Interviewer: What is the target, and where is the site?

Designer: It is a bacterial enzyme, 6-carboxy-5,6,7,8-tetrahydropterin synthase. The site spans several helices and neighbouring strands and loops, mixing charged and hydrophobic side chains. Every structure and binding effect here is computed, not measured.

Interviewer: The target sequence is MAYRICKMIEIESGHMLSKHPANCKFPHGHSRKIEILLEADTLDKNDMVCDFAILKELMKNFLNNFDHALCINTSDPMYDTLKKAYGERIIGFEKQDPTTEVVAKLIFDKIKENLDAYCKHPKISFPIATSVRLKRVRVWETSTSWAEYEE

The starting design, a 94-residue minibinder, is GRKYYLNLFNDSMDVRKRAMSVSIYDEKGNEVVDGEITQDVDGSDEDIEIDVQLPESVDPSDIPLVRKAKAIALKAAKKQLKKQKSTVLDLEVN

Computed backbone of the complex, before any changes:
């Protein structure tokens, strides 16, 4: 049995899927909703998994870097050209297509790293449940379709 | 001395760029330093861009100690930037 909390962030995000046989080879965008789900077996001293302010802190700037940005496989022949022209608006995925599944795992790995670091030295003002874990990241590609990564 | 809590979070998204968030909190939970440092993966230490500031809400009487904490934090952040690894530390500043 477990307690869960979830925070959702909305961004405008683009990608190109270099290996795709049809339309997804070309730049296109999505209004994405990103769900971050934490789980714990017990609650902290404030009867929370954690304060939602902690979830915001764990996400810091890296999710904002997806907003109004284009994700592209670094093996795509257009990667170097686009990166030179648009700089920080281009997010390279090392030899891997930035499918919604791949994006979900990248986000999961980043937040898990931050969560693990926070749990070693949690702030007195913002406690966190001792059994807390990042359970799932779900990325909505449309209002009706999503991909997720879970551990 | 004064105790501060440092959050160094890996913001790196692009394989060609390293990024690290830098946040410092006081014992009351107030944020006293906030920002980010960045570097191209092929760049030298001289190419590290620093956008790390004290919020305007910081008590003027605390500014000297907070600036010392910021300096310690930036040194640690540059190390963590090269490792691309998140860390949380306690700082004691005199």
């Amino acid at each position: 049995m477990a307690y869960r909390i979830c925070k959702m962030i909305e961004i405008e995000s683009g990608h190109m899927l270099s290996k795709h046989p049809a339309n997804c080879k070309f730049p296109h965008g999505h209004s994405r909703k990103i769900e971050i789900l934490l789980e714990a077996d017990t609650l902290d001293k404030n009867d929370m998994v954690c304060d939602f302010a902690i979830l915001k802190e764990l996400m810091k700037n890296f999710l904002n870097n997806f907003d109004h940005a284009l994700c592209i496989n670094t093996s795509d022949p257009m990667y170097d050209t686009l990166k030179k022209a648009y700089g920080e608006r281009i997010i390279g995925f090392e030899k891997q297509d930035p499918t919604t599944e791949v994006v979900a795992k990248l986000i999961f790995d980043k937040i898990k790293e931050n969560l693990d670091a926070y749990c070693k030295h949690p702030k007195i003002s913002f406690p966190i449940a001792t059994s807390v874990r990042l359970k799932r990241v779900r990325v909505w590609e449309t209002s009706t379709s999503w991909a997720e990564y879970e551990e | 001395g004064r105790k501060y809590y440092l959050n160094l979070f890996n913001d790196s998204m692009d394989v060609r760029k390293r990024a690290m968030s830098v946040s410092i909190y006081d014992e009351k939970g107030n944020e006293v330093v906030d920002g980010e440092i960045t570097q191209d993966v092929d760049g030298s230490d001289e190419d590290i861009e620093i956008d790390v500031q004290l919020p305007e809400s910081v008590d003027p009487s605390d500014i000297p100690l907070v600036r010392k904490a910021k300096a310690i934090a930036l040194k640690a952040a540059k190390k963590q930037l090269k490792k691309q690894k998140s860390t949380v530390l306690d700082l004691e500043v005199n």

Each design makes swaps in the reference, meaning the best binder so far, and is compared with it. What does F9Q+D14S do?

Designer: It is predicted to destabilize the complex severely, and no reliable pose emerges. In the reference, F9 on the binder's first strand rests against target E57, L58 and N114. Binder loop residue D14 forms a salt bridge with target K83 and hydrogen bonds with Y79 and the G92 backbone. Either swap could be responsible.

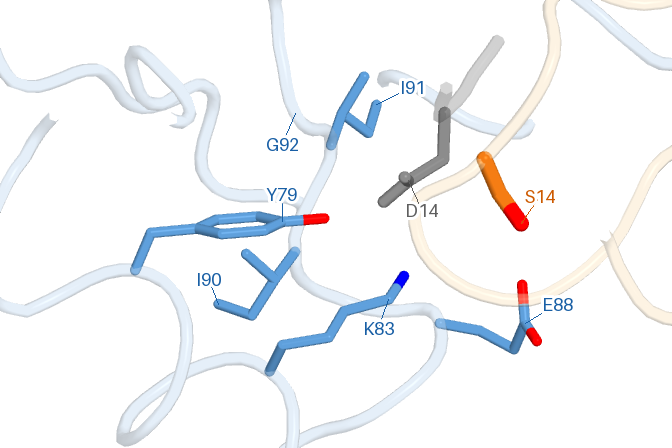
D14S, overlaid on the earlier pose near target Y79, K83 and G92, with the old side chain gray, the new orange and the target blue. In every panel, a dashed line is a polar contact in that particular model; the text follows the consensus of the predictions, so the two can differ.

Interviewer: And Y5E+F9S?

Designer: Predicted affinity falls sharply, again without a trustworthy pose. Binder Y5, also on the first strand, normally lies against target K123. Two aromatic rings go at once, so their effects cannot be separated.

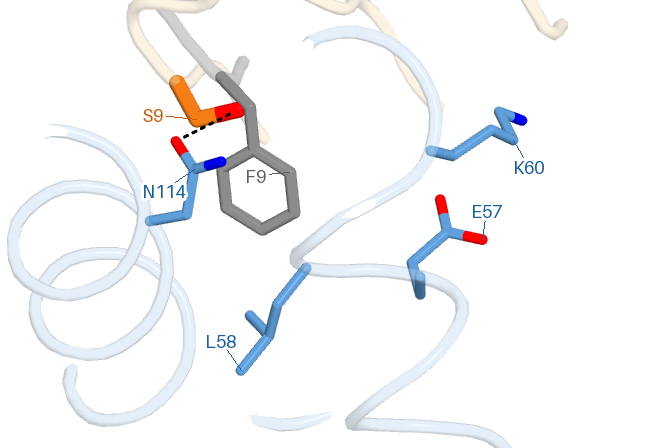
F9S beside target E57, L58 and N114.

Interviewer: What about F9L alone?

Designer: It is predicted to impair binding. Leucine still touches target N114 but no longer E57 or L58, and binder K17 stops packing against target E88. Being hydrophobic seems insufficient here; the ring's reach and shape probably matter.

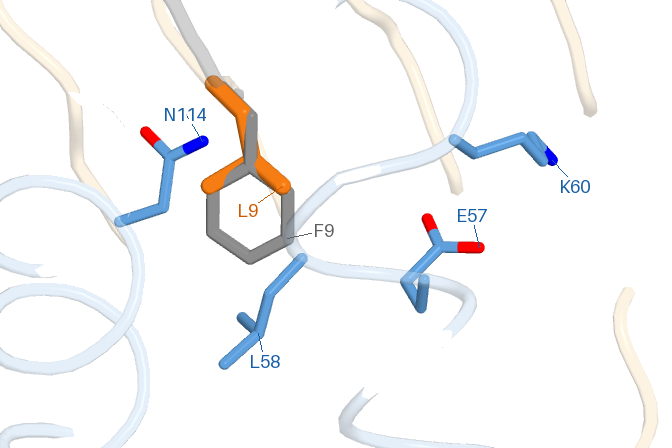
F9L near target E57, L58 and N114.

Interviewer: How does Y5N+D14S+K28I fare?

Designer: It is far inferior by the score, and its placement is uncertain. It removes binder Y5's ring and D14's charge, and alters loop residue K28, which only grazes target S125. No single swap can be blamed.

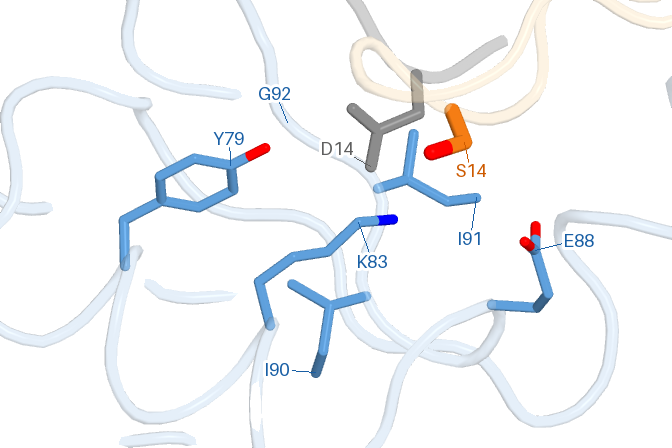
D14S superimposed on the earlier pose, near target Y79, K83 and I91.

Interviewer: And Y5D by itself?

Designer: Predicted affinity decreases steeply, with no dependable pose. An acid might seem a natural partner for target K123, but tyrosine probably offers a broad surface for the lysine's hydrocarbon chain, which aspartate cannot.

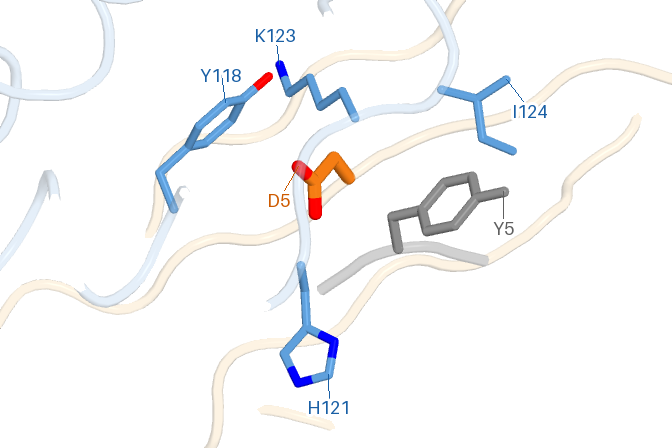
Y5D near target Y118, H121 and K123.

Interviewer: What happens with F9H?

Designer: It is predicted to destabilize the complex greatly, and the binder cannot be placed reliably. Histidine keeps a ring, but a smaller, more polar one, probably a poor neighbour for target L58.

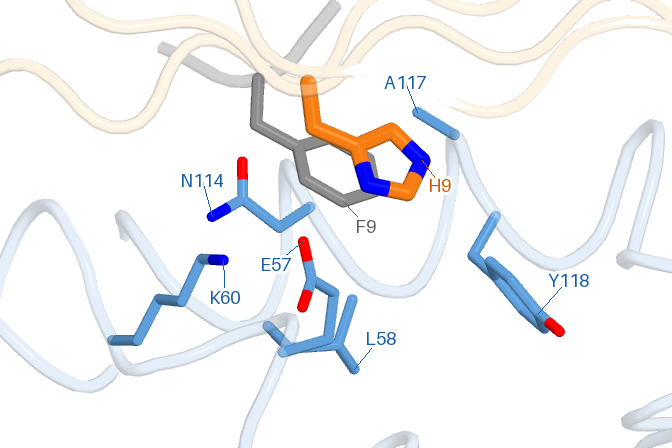
F9H among target E57, L58, N114 and Y118.

Interviewer: And V88Q?

Designer: Predicted affinity falls. Valine, on the binder's fifth strand, sits against target A117, Y118 and H121, while glutamine keeps only H121. Hydrogen bonds to target E57 and Y79 also disappear elsewhere. This patch appears to prefer a compact nonpolar group.

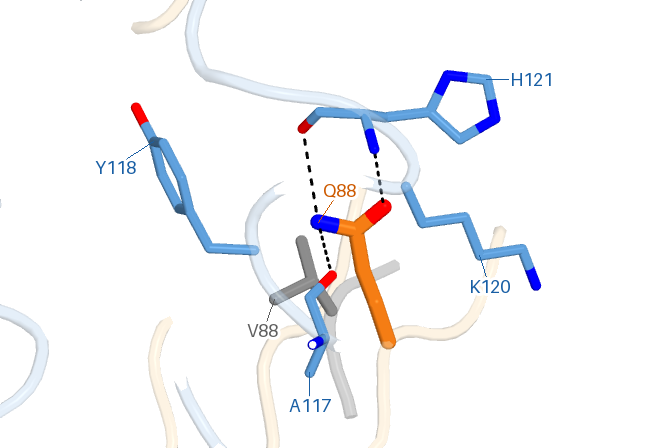
V88Q beside target A117, Y118 and H121.

Interviewer: What does F9A do?

Designer: It is predicted to impair binding badly and yields no credible pose. A methyl group presumably cannot fill the space phenylalanine occupies between target L58 and N114.

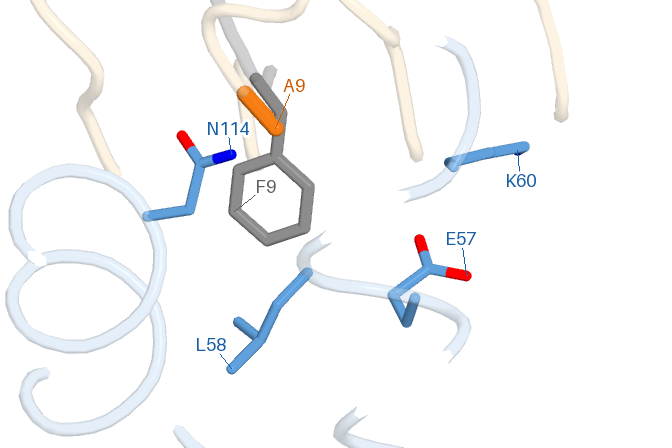
F9A with target E57, L58 and N114.

Interviewer: How about N7M?

Designer: Predicted affinity rises, and this becomes the reference. Asparagine, on the binder's first strand, hydrogen-bonds to target E57; methionine instead lies against Y118 and K123. Covering those side chains with a flexible nonpolar group is apparently worth more than the hydrogen bond.

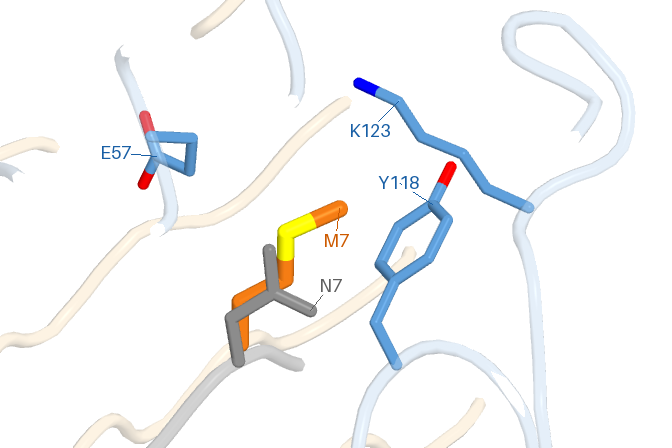
N7M near target E57, Y118 and K123.

Interviewer: And F9Y+N10F+D11G?

Designer: Predicted affinity decreases greatly. Tyrosine keeps F9's partners, and both it and glycine make backbone hydrogen bonds to target N61. But binder N10 hydrogen-bonds to and packs against target E113, whereas F10 only brushes N61 and N114. Binder S86 also loses a hydrogen bond to E113. Neglecting that glutamate may be the cost, though the swaps are not separated.

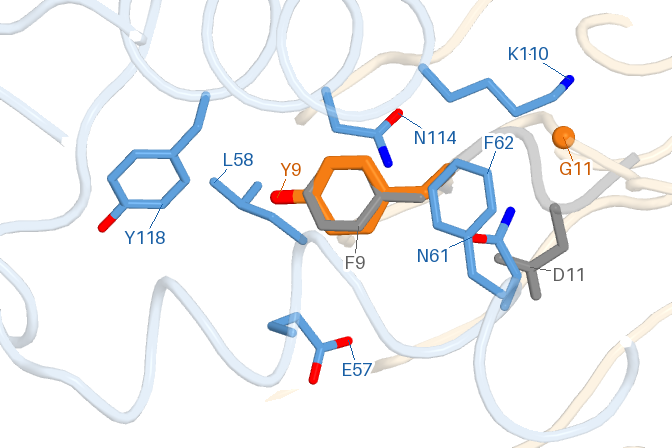
F9Y and D11G near target L58, N61, F62 and N114.

Interviewer: What comes of D11F+E31I+D90S?

Designer: Predicted affinity is essentially unchanged, so the reference stays. Binder loop position 11 shifts its contact from target N61 to N65. Isoleucine at 31 gives up a salt bridge to target K60 but removes a like charge near E57. Serine at 90, on the fifth strand, loses the hydrogen bond to target H121. These effects may cancel, or each be small.

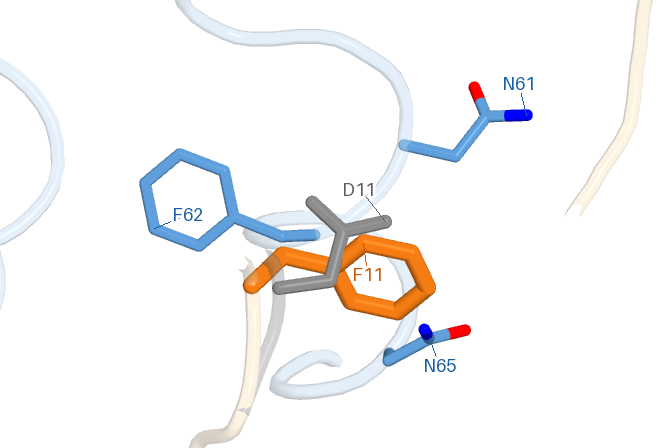
D11F beside target N61, F62 and N65.

Interviewer: And Y5K?

Designer: It is inferior by the score. Lysine contacts target F126 instead of K123. Repulsion between the lysines may contribute, but since aspartate also fares poorly, the missing ring is the simpler explanation.

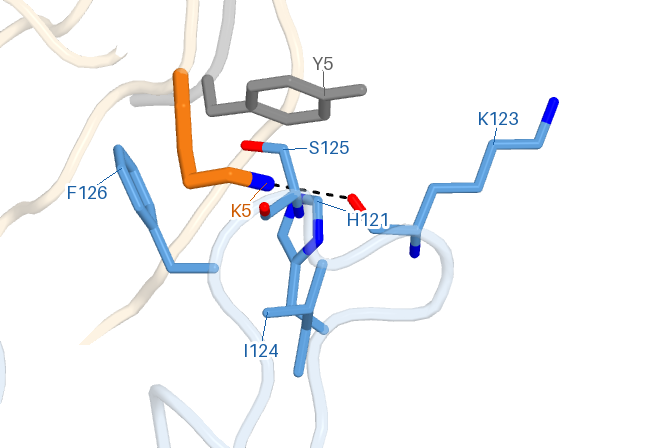
Y5K near target K123, I124 and F126.

Interviewer: What about D11S+K17R?

Designer: The pair is predicted to stabilize the complex and is carried forward. Serine keeps the contact with target N61 and adds a backbone hydrogen bond to N65. On the binder's second strand, K17 has no persistent partner in the reference, while arginine packs against target E88 and forms a salt bridge, perhaps helped by its broad charged tip. Binder F9 also gains target Y118, and N10 gains K110. Neither swap can take sole credit.

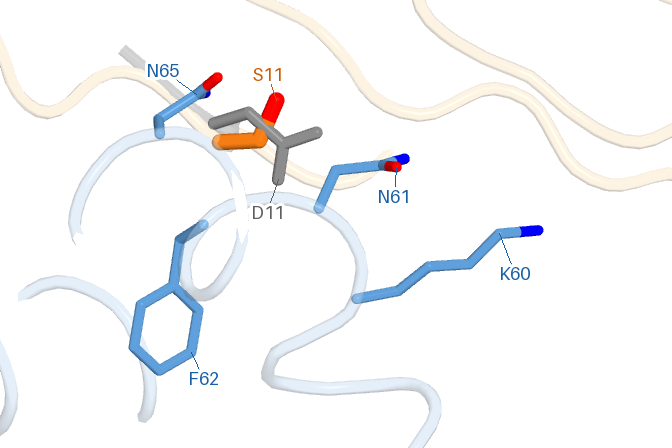
D11S beside target N61, F62 and N65.

Interviewer: And D14E+R17K+E36Y?

Designer: Predicted affinity falls a long way. Glutamate keeps the salt bridge to target K83 but loses I91 and the G92 backbone. Lysine keeps its salt bridge to target E88 without the packing. Tyrosine, on the binder's third strand, drops a hydrogen bond to target N65. Preserving charge pairs apparently does not preserve the fit.

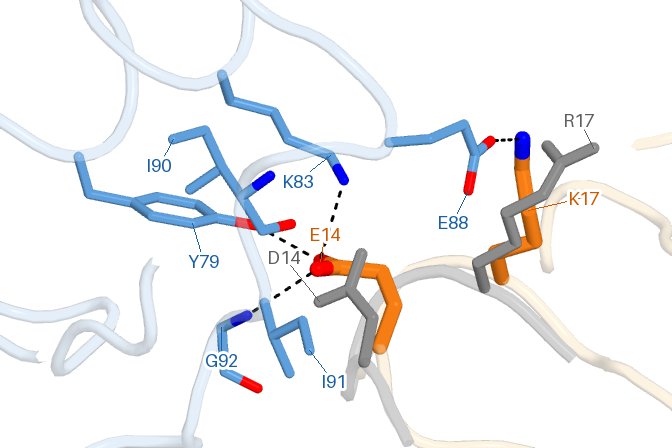
D14E and R17K near target K83, E88, I91 and G92.

Interviewer: How does D14P+D34E+R67K do?

Designer: Predicted affinity increases, making this the reference. Proline trades the target K83 salt bridge and G92 hydrogen bond for nonpolar contact with I91, F93 and L106, and may stiffen the binder's loop. Binder V15 gains target T74 but loses its backbone bond to G92. Third-strand position 34 pairs with target K60 either way, and helix position 67 has no lasting contact. Proline is the likeliest contributor, though it is not isolated.

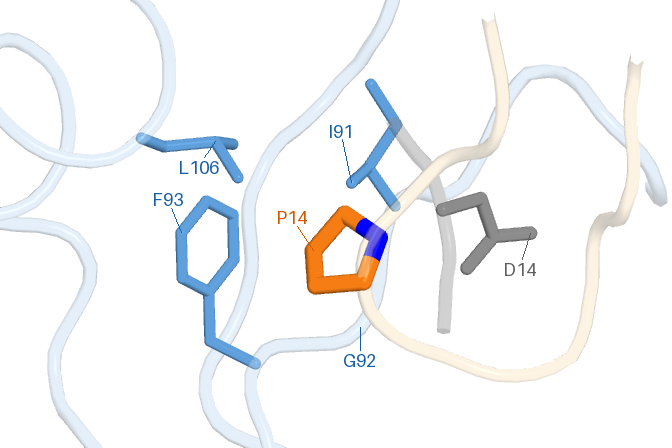
D14P with target I91, F93 and L106, the old binder overlaid on the new pose.

Interviewer: What does F9H do in this reference?

Designer: It is predicted to impair binding heavily. Histidine is modelled against target E57, L58 and N114 but misses Y118. That loss seems modest for such a drop, so burying a polar ring probably adds a penalty.

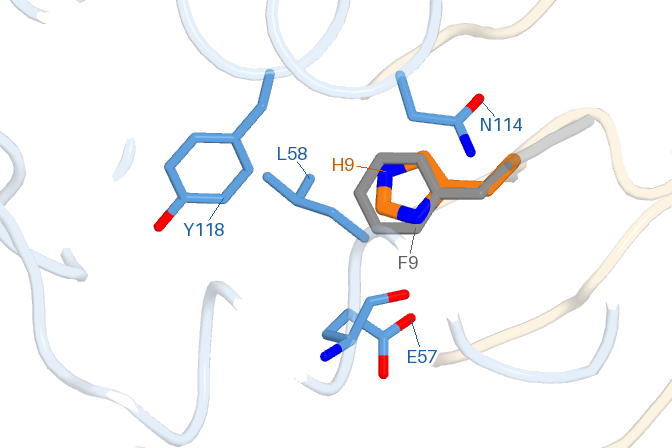
F9H amid target E57, L58, N114 and Y118.

Interviewer: And F9M+P14E?

Designer: It is much inferior by the score. Methionine keeps target L58 and N114 but loses E57 and Y118. Glutamate restores the bonds to target K83 and G92 but abandons I91, F93 and L106. Packing thins at both positions, and either could explain the result.

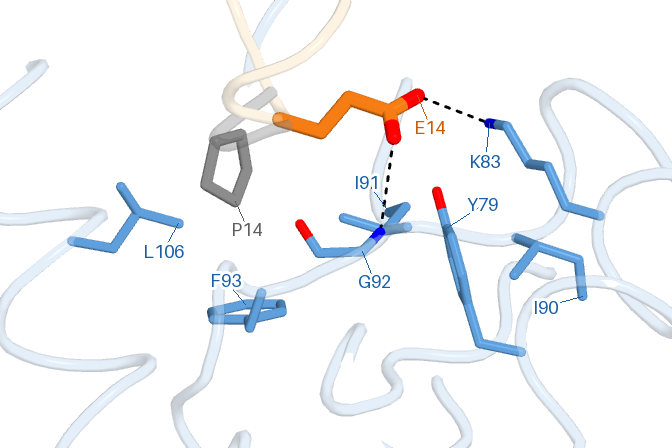
P14E near target K83, I91, F93 and L106.

Interviewer: Which design is best overall?

Designer: The one carrying N7M+D11S+D14P+K17R+D34E+R67K. Its predicted affinity rises far above the start's, and its modelled interface is confident.

Its sequence is GRKYYLMLFNSSMPVRRRAMSVSIYDEKGNEVVEGEITQDVDGSDEDIEIDVQLPESVDPSDIPLVKKAKAIALKAAKKQLKKQKSTVLDLEVN

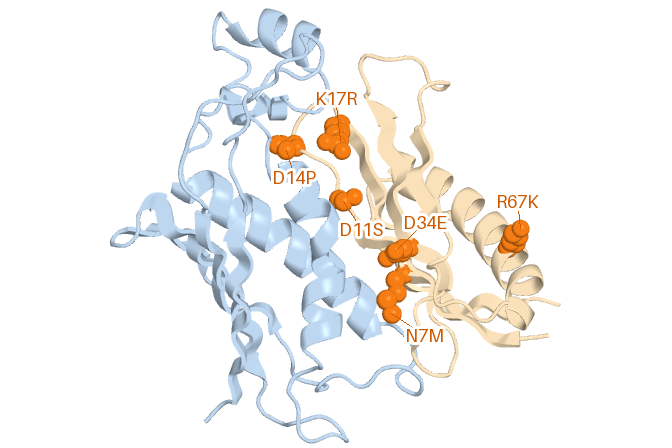
The final complex, target pale blue and binder pale orange, with side chains changed from the start as orange spheres.

Interviewer: So what does this target want from a binder?

Designer: The predictions favor phenylalanine at binder position 9, against target L58, N114 and Y118. Around it, they favor tyrosine at 5 and nonpolar methionine at 7 and valine at 88, the latter two also covering target Y118. In the binder's loop, M13 lies on target F62 and F66, and P14 on I91, F93 and L106.

Among polar contacts, the favored design has binder N10 and S86 bonding to target E113, a small serine at 11 beside target N61, arginine at 17 for target E88, and an acid at 34 for target K60. That evidence, like proline's, comes from combined swaps or contacts alone.

The predictions argue against smaller, polar or non-aromatic residues at 9, charges at 5 and glutamine at 88, and, less firmly, against glutamate at 14.